# A minibinder against Vibrio parahaemolyticus VPA0850

The starting design was a 74-residue minibinder that laid a β-sheet and an adjoining loop against the UPF0312 protein VPA0850 of Vibrio parahaemolyticus serotype O3:K6.

Target sequence: ADYVIDTKGAHASINFKVSHLGYSFIKGRFNTFSGDFSFDEKNIADSKVNVVVDTTSLDSNHAERDKHIRSGDFIDAGKYSEATFKSTKVVDKGNGKLDVTGDLTLHGVTKPITIEAEFVGAGNDPWGGERAGFVGTTRLELADFDIPVMGSSSYVDMELHIEGVKK

Starting binder: DRERRRRYYVRLAEEVVERGELLSEREDAKGRYTFQFRYRGRIYKVLALPDGSARLFRSDFVLLARFEWDYRNR

Backbone model:
Amino acid sequence: ADYVIDTKGAHASINFKVSHLGYSFIKGRFNTFSGDFSFDEKNIADSKVNVVVDTTSLDSNHAERDKHIRSGDFIDAGKYSEATFKSTKVVDKGNGKLDVTGDLTLHGVTKPITIEAEFVGAGNDPWGGERAGFVGTTRLELADFDIPVMGSSSYVDMELHIEGVKK
Amino acid sequence: DRERRRRYYVRLAEEVVERGELLSEREDAKGRYTFQFRYRGRIYKVLALPDGSARLFRSDFVLLARFEWDYRNR
Repeated sequence: ADYVIDTKGAHASINFKVSHLGYSFIKGRFNTFSGDFSFDEKNIADSKVNVVVDTTSLDSNHAERDKHIRSGDFIDAGKYSEATFKSTKVVDKGNGKLDVTGDLTLHGVTKPITIEAEFVGAGNDPWGGERAGFVGTTRLELADFDIPVMGSSSYVDMELHIEGVKK
Repeated sequence: DRERRRRYYVRLAEEVVERGELLSEREDAKGRYTFQFRYRGRIYKVLALPDGSARLFRSDFVLLARFEWDYRNR
């Protein structure tokens, strides 16, 4: 079945965290994105997903920090206003778990990444539709996307919460 | 005022790179350098570019100053 990611109700989120001094993490998200996916519990390996993220929507709850992360020193959101993910391979790991490999384009650089995902549930909603939900994680190496590494960690951890409404 | 604050942070940046304790230094594939310094009890981050420009940041990536620094002669 085909689904549209439910961003209108804020039932999906794309989150990140980055180390602060090795003592804690700064957490943020991208507030604006869109996408669609196909999923069938009987044919998980045939699943597909496409997401477009508005990189200018970056929000770490600190306006001056966000301005600088969006700048040409880092993700250059003015020039690269969209990050995209297009799946290329899905592996059914059993027990609702799946690995989603695809091409991430971020900061003008395209690299394959693998998202470790878990099916949370599916069913009817109270508005006459049908929904399916997933959580996912992946680790992005900043140097892979030509983003300066300015801390103790070379990477950013992503946490994804995706809920779609059946088309 | 805004101009006094700007001059303060540029002076701070110069002191950090001249007198701070270097904690880490990393060069990337494009010749950009990232540094961490401890200076007067605080951690600062510096991004230095091949053209001789540099930026001073708080530990949490807030920009404090843009300044000139020839890191290769330090």

The sheet covered the target loop running from Asp146 to Gly151, with binder Thr34, Lys45, Leu47 and Phe57 gathered around target Met150. Binder Lys30 and Arg32 formed salt bridges with target Asp146, as did binder Arg55 with target Asp73. The binder loop from Ser59 to Leu63 met target His20, Leu21, Arg65 and His68. Every structure and binding outcome here came from prediction, not measurement.

## Trial 1: K30Y, R32S, R55N

For K30Y, R32S and R55N together, predicted binding was far lower. Neutral side chains replaced the binder's salt-bridge partners for target Asp146 and Asp73, and no reliable complex emerged. Lost charge pairing was a likely cause, though no single replacement could be blamed.

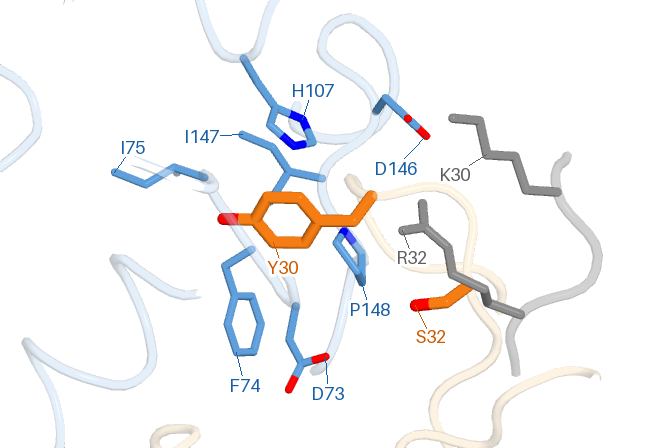
K30Y and R32S overlaid on the earlier pose near target Asp146 and Pro148, with old side chains gray, new ones orange and target residues blue. Dashes in these pictures mark polar contacts in a single prediction; some don't hold up in repeat predictions, and the text doesn't count them.

## Trial 2: R58S

When R58S was introduced, modelled binding weakened. Binder Arg58, in the loop, had only grazed target His62, so its contacts did not explain the loss. The serine variant could not be placed with confidence.

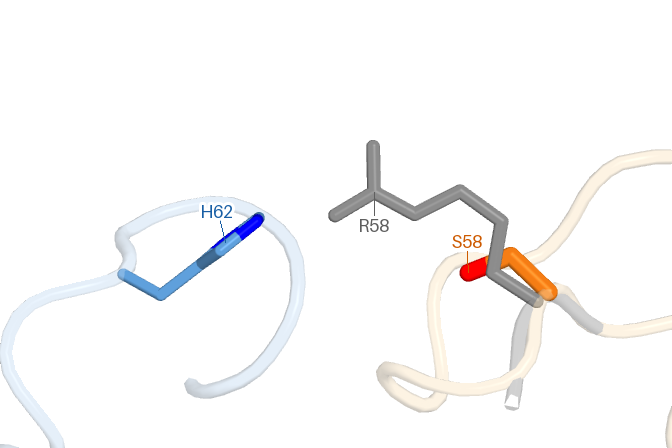
R58S beside target His62.

## Trial 3: D60M

Introducing D60M lowered predicted affinity and left the pose uncertain. Binder Asp60 had linked the loop to target Arg65 through a salt bridge. Uncharged methionine could not supply that pairing, which probably accounted for the decline.

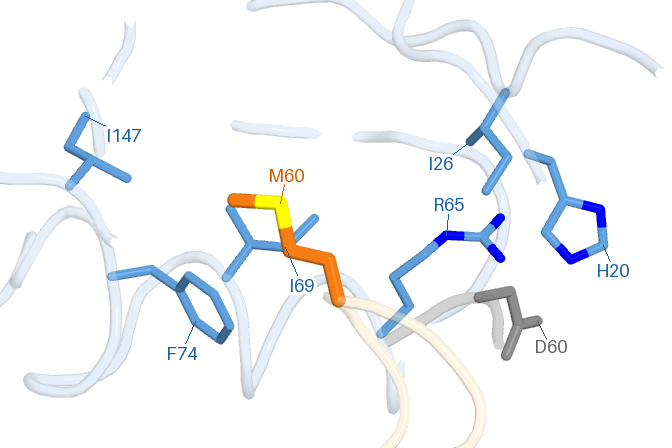
D60M overlaid on the earlier pose near target His20 and Arg65.

## Trial 4: I43F

The binder bearing I43F was predicted to stick less well than the running best. Binder Ile43, on strand 3, had rested against target Leu21. Phenylalanine was also hydrophobic but perhaps too bulky, although there was no dependable pose to confirm crowding.

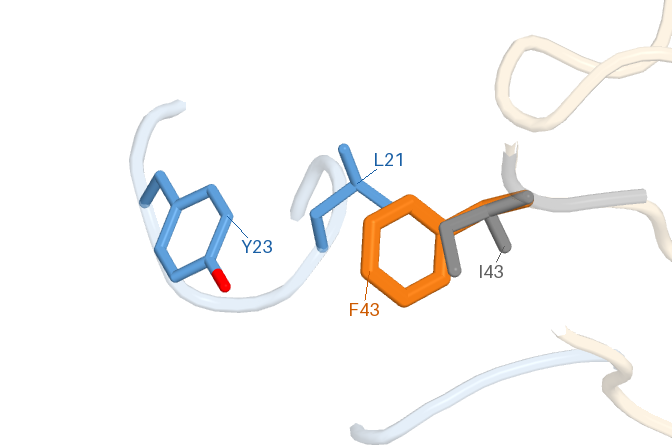
I43F near target Leu21 and Tyr23.

## Trial 5: V46L

In mutant V46L, computed binding was preserved. Both side chains at this strand 3 position only brushed target Met150, so the extra carbon apparently added little. The replacement was not kept.

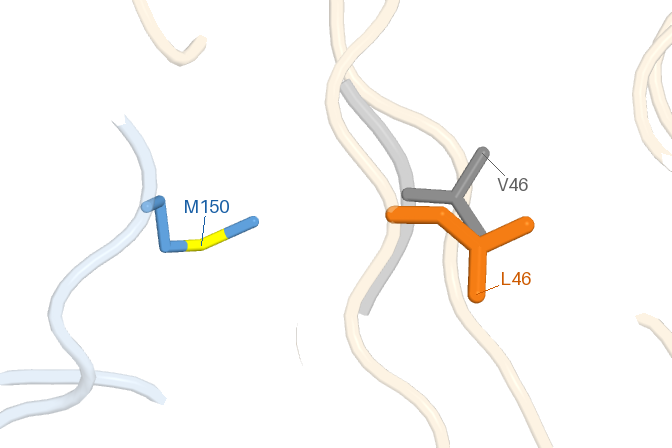
V46L near target Met150.

## Trial 6: F57Y

For F57Y, predicted binding was steady. Binder Phe57, on strand 4, had lain against target His68, Phe74 and Met150. Tyrosine kept the latter two but traded His68 for packing and a hydrogen bond with target Asp73, while binder Val62 reached target Glu64. Gains and losses may have cancelled, and the starting design remained the running best.

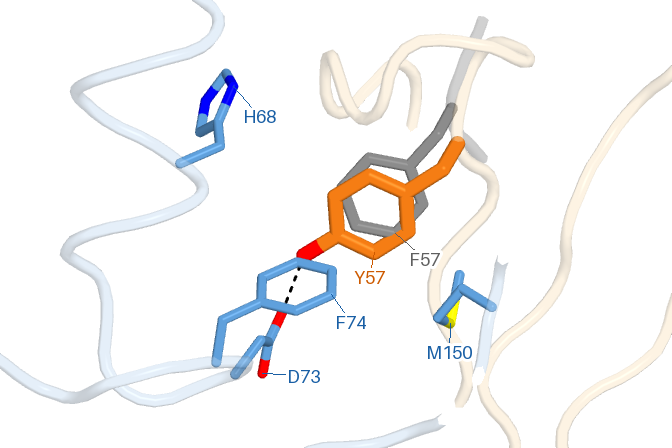
F57Y among target His68, Asp73, Phe74 and Met150.

## Trial 7: K30R, F57L, L63H

When K30R, F57L and L63H were introduced together, modelled binding weakened sharply. They altered a partner of target Asp146 and both binder side chains that had leaned on target His68. With no trustworthy pose, this trial alone could not separate their effects.

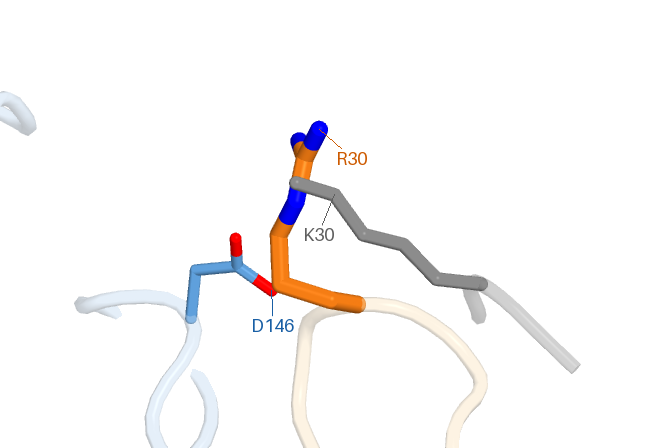
K30R overlaid on the earlier pose beside target Asp146.

## Trial 8: K30R

Introducing K30R alone maintained predicted affinity. Arginine in this binder loop reproduced lysine's packing and salt bridge with target Asp146, suggesting that either positive side chain would serve. The running best kept Lys30.

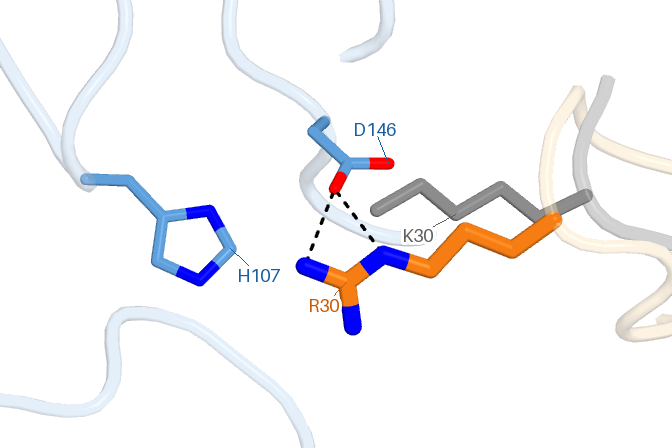
K30R near target His107 and Asp146.

## Trial 9: R26K, K30F, K45R

The binder bearing R26K, K30F and K45R was predicted to stick far worse than the running best, and its placement was unclear. Binder Arg26 had touched target Val149, and binder Lys45 had hydrogen-bonded to the backbone of target Met150. Both positions stayed positive, whereas K30F removed a charge facing target Asp146, making it a plausible but unproven cause.

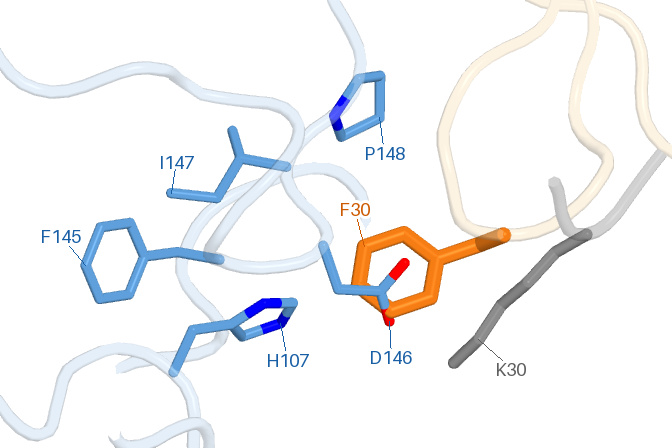
K30F overlaid on the earlier pose near target Asp146 and Pro148.

## Trial 10: F57L

In mutant F57L, computed binding was greatly enhanced, and this became the running best. Leucine retained the ring's contacts with target His68, Phe74 and Met150. In the neighbouring binder loop, Arg58 gained a hydrogen bond to target His62, the Phe61 backbone gained one to target His68, and Val62 met target Glu64. Binder Asp28 also no longer sat close to the like charge of target Asp146. The smaller hydrophobic side chain may have let the loop settle more snugly.

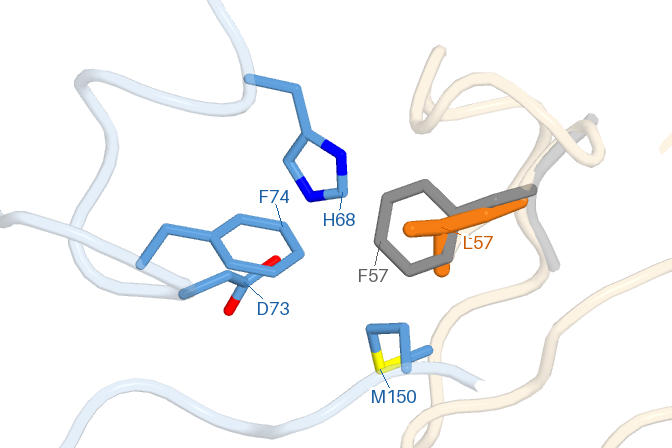
F57L among target His68, Phe74 and Met150.

## Trial 11: R26W, R55N, R66H

For R26W, R55N and R66H together, predicted binding was far lower, with no convincing pose. Binder Arg26 had contacted target Val149, and binder Arg55 had paired with target Asp73, which binder Arg66 only skimmed. R55N also appeared in trial 1, hinting that its salt bridge mattered, but it was not tested alone.

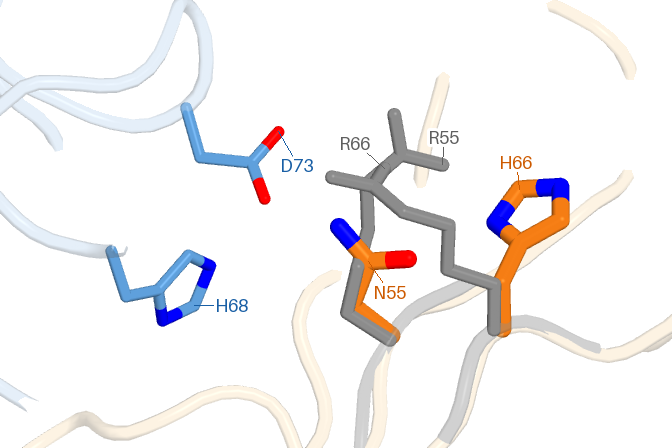
R55N and R66H overlaid on the earlier pose near target His68 and Asp73.

## Trial 12: L63F

When L63F was introduced, modelled binding weakened. Phenylalanine in the binder loop still lay against target His68, as leucine had, so the contacts offered no clear explanation. A flat, rigid ring may simply have fitted less well.

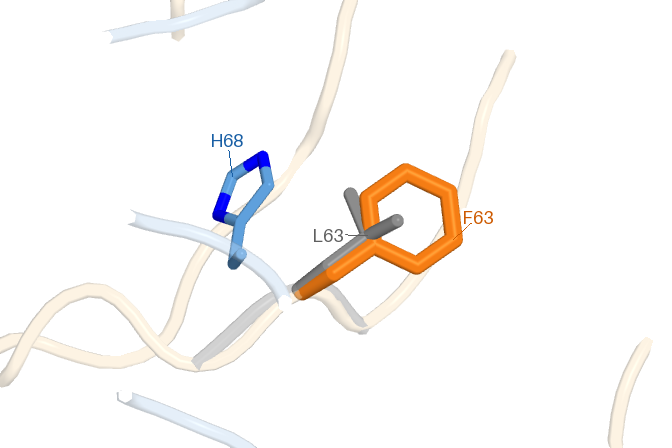
L63F beside target His68.

## Trial 13: L63H

Introducing L63H lowered predicted affinity steeply and left no reliable pose. Both rings tried opposite target His68 had now fared worse than leucine, the polar one more so, suggesting a preference for an aliphatic side chain. This also made L63H the likeliest culprit in trial 7, whose other replacements had done no harm individually.

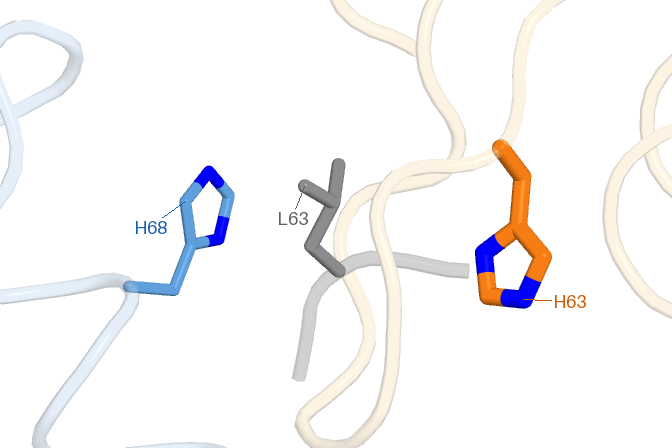
L63H overlaid on the earlier pose beside target His68.

## Trial 14: K45Y

The binder bearing K45Y was predicted to stick better than the running best, and succeeded it. On strand 3, tyrosine gave up lysine's hydrogen bond to the target Met150 backbone but lay across both Met150 and Gly151. Binder Gln36 lost its contact with target Gly151, and binder Phe61 lost one with target Phe74. A broad ring covering the glycine's exposed backbone plausibly outweighed those losses.

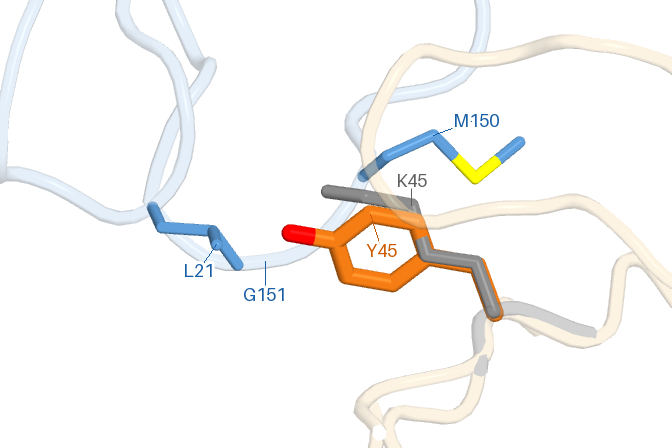
K45Y near target Leu21, Met150 and Gly151.

## Trial 15: L57F

In mutant L57F, computed binding was greatly diminished. The restored phenylalanine touched target Phe74 and Met150 but not His68, and the hydrogen bonds from binder Arg58 to target His62 and from the binder Phe61 backbone to target His68 disappeared. This reversal supported the idea that leucine helped seat the loop, and Leu57 stayed in the binder.

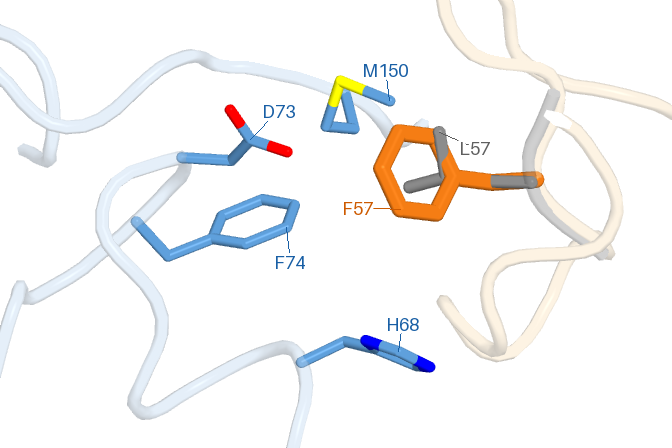
L57F among target His68, Phe74 and Met150.

## Trial 16: K30R, I43V, Y45F

For K30R, I43V and Y45F together, predicted binding was steady. Binder Arg30 kept the salt bridge to target Asp146, binder Val43 still reached target Leu21, and binder Phe45 held target Met150 while losing Gly151. The tyrosine hydroxyl seemed dispensable, at least in this combination. None was carried forward.

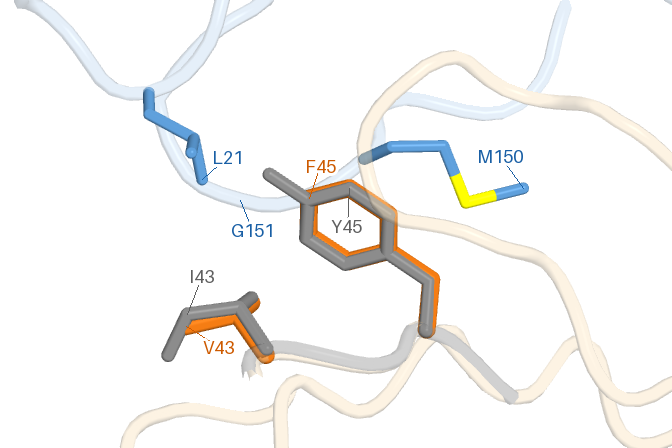
Y45F and I43V near target Leu21, Met150 and Gly151.

## Trial 17: Q36E, A54S, V62T

When Q36E, A54S and V62T were introduced, modelled binding improved, and all three entered the running best. Binder Glu36, on strand 2, regained contact with target Gly151. Binder Ser54, on strand 4, had no consistent target contact, like the alanine before it. In the loop, binder Thr62 kept target Glu64 but left Arg65, and binder Arg58 lost its hydrogen bond to target His62. These mixed changes did not clearly explain the gain or single out a replacement.

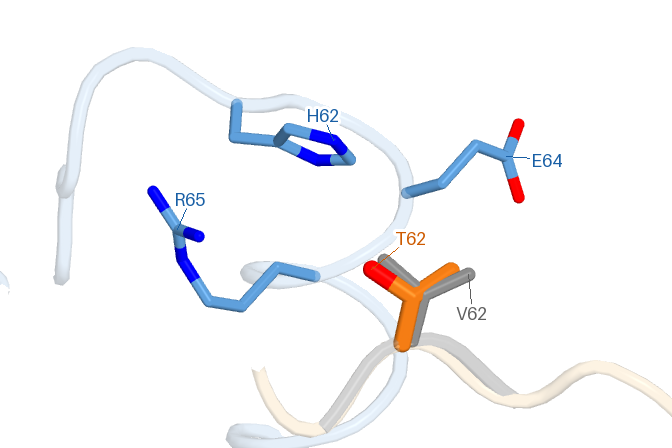
V62T near target His62, Glu64 and Arg65.

## Trial 18: S59D

Introducing S59D left predicted affinity about the same. Aspartate in the binder loop preserved serine's hydrogen bond to target His20 and its contact with target Leu21, and added packing against His20. The backbone of binder Leu63 also gained a hydrogen bond to target His68. The added contacts brought no evident benefit, so serine stayed.

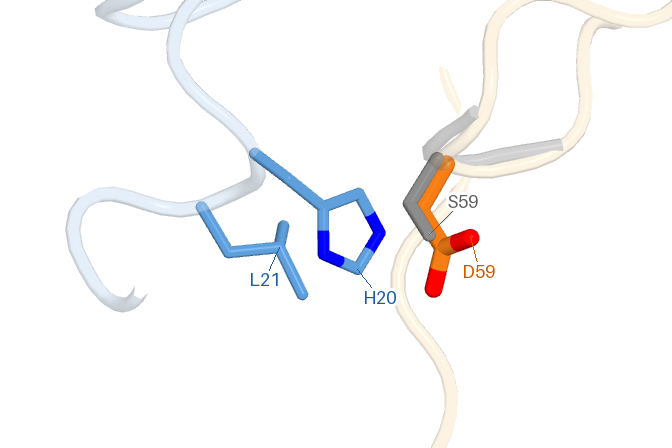
S59D beside target His20 and Leu21.

## The final design and what the target wanted

The best design came from trial 17 and carried Q36E, K45Y, A54S, F57L and V62T. It was predicted to bind far better than the start, with a confidently modelled interface.

Final binder: DRERRRRYYVRLAEEVVERGELLSEREDAKGRYTFEFRYRGRIYYVLALPDGSSRLLRSDFTLLARFEWDYRNR

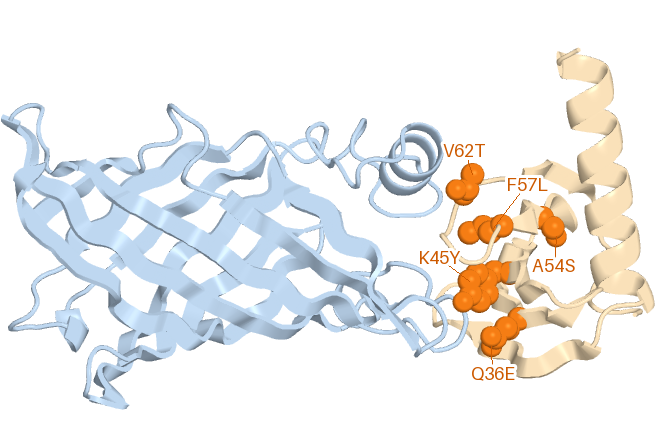
The whole final complex, with the target pale blue, the binder pale orange and side chains that differ from the start as orange spheres.

The predictions favored a well-fitted hydrophobic patch around target Met150. On the binder, that meant leucine at 57 in preference to phenylalanine or tyrosine, and an aromatic ring at 45. They also favored binder Leu63 against target His68, and isoleucine or valine at binder position 43 against target Leu21. Binder Thr34, Leu47 and Phe61 completed the patch but were never varied.

Around this core, the favored designs kept complementary charges: binder Lys30 or Arg30, along with Arg32, facing target Asp146, binder Arg55 facing target Asp73, and binder Asp60 facing target Arg65. Evidence that those positive charges were needed came only from combined replacements.

The predictions argued against stripping these salt bridges, shortening binder Arg58 to serine, or placing rings at binder positions 43, 57 and 63. Side-chain fit appeared to matter more than simply adding hydrogen bonds.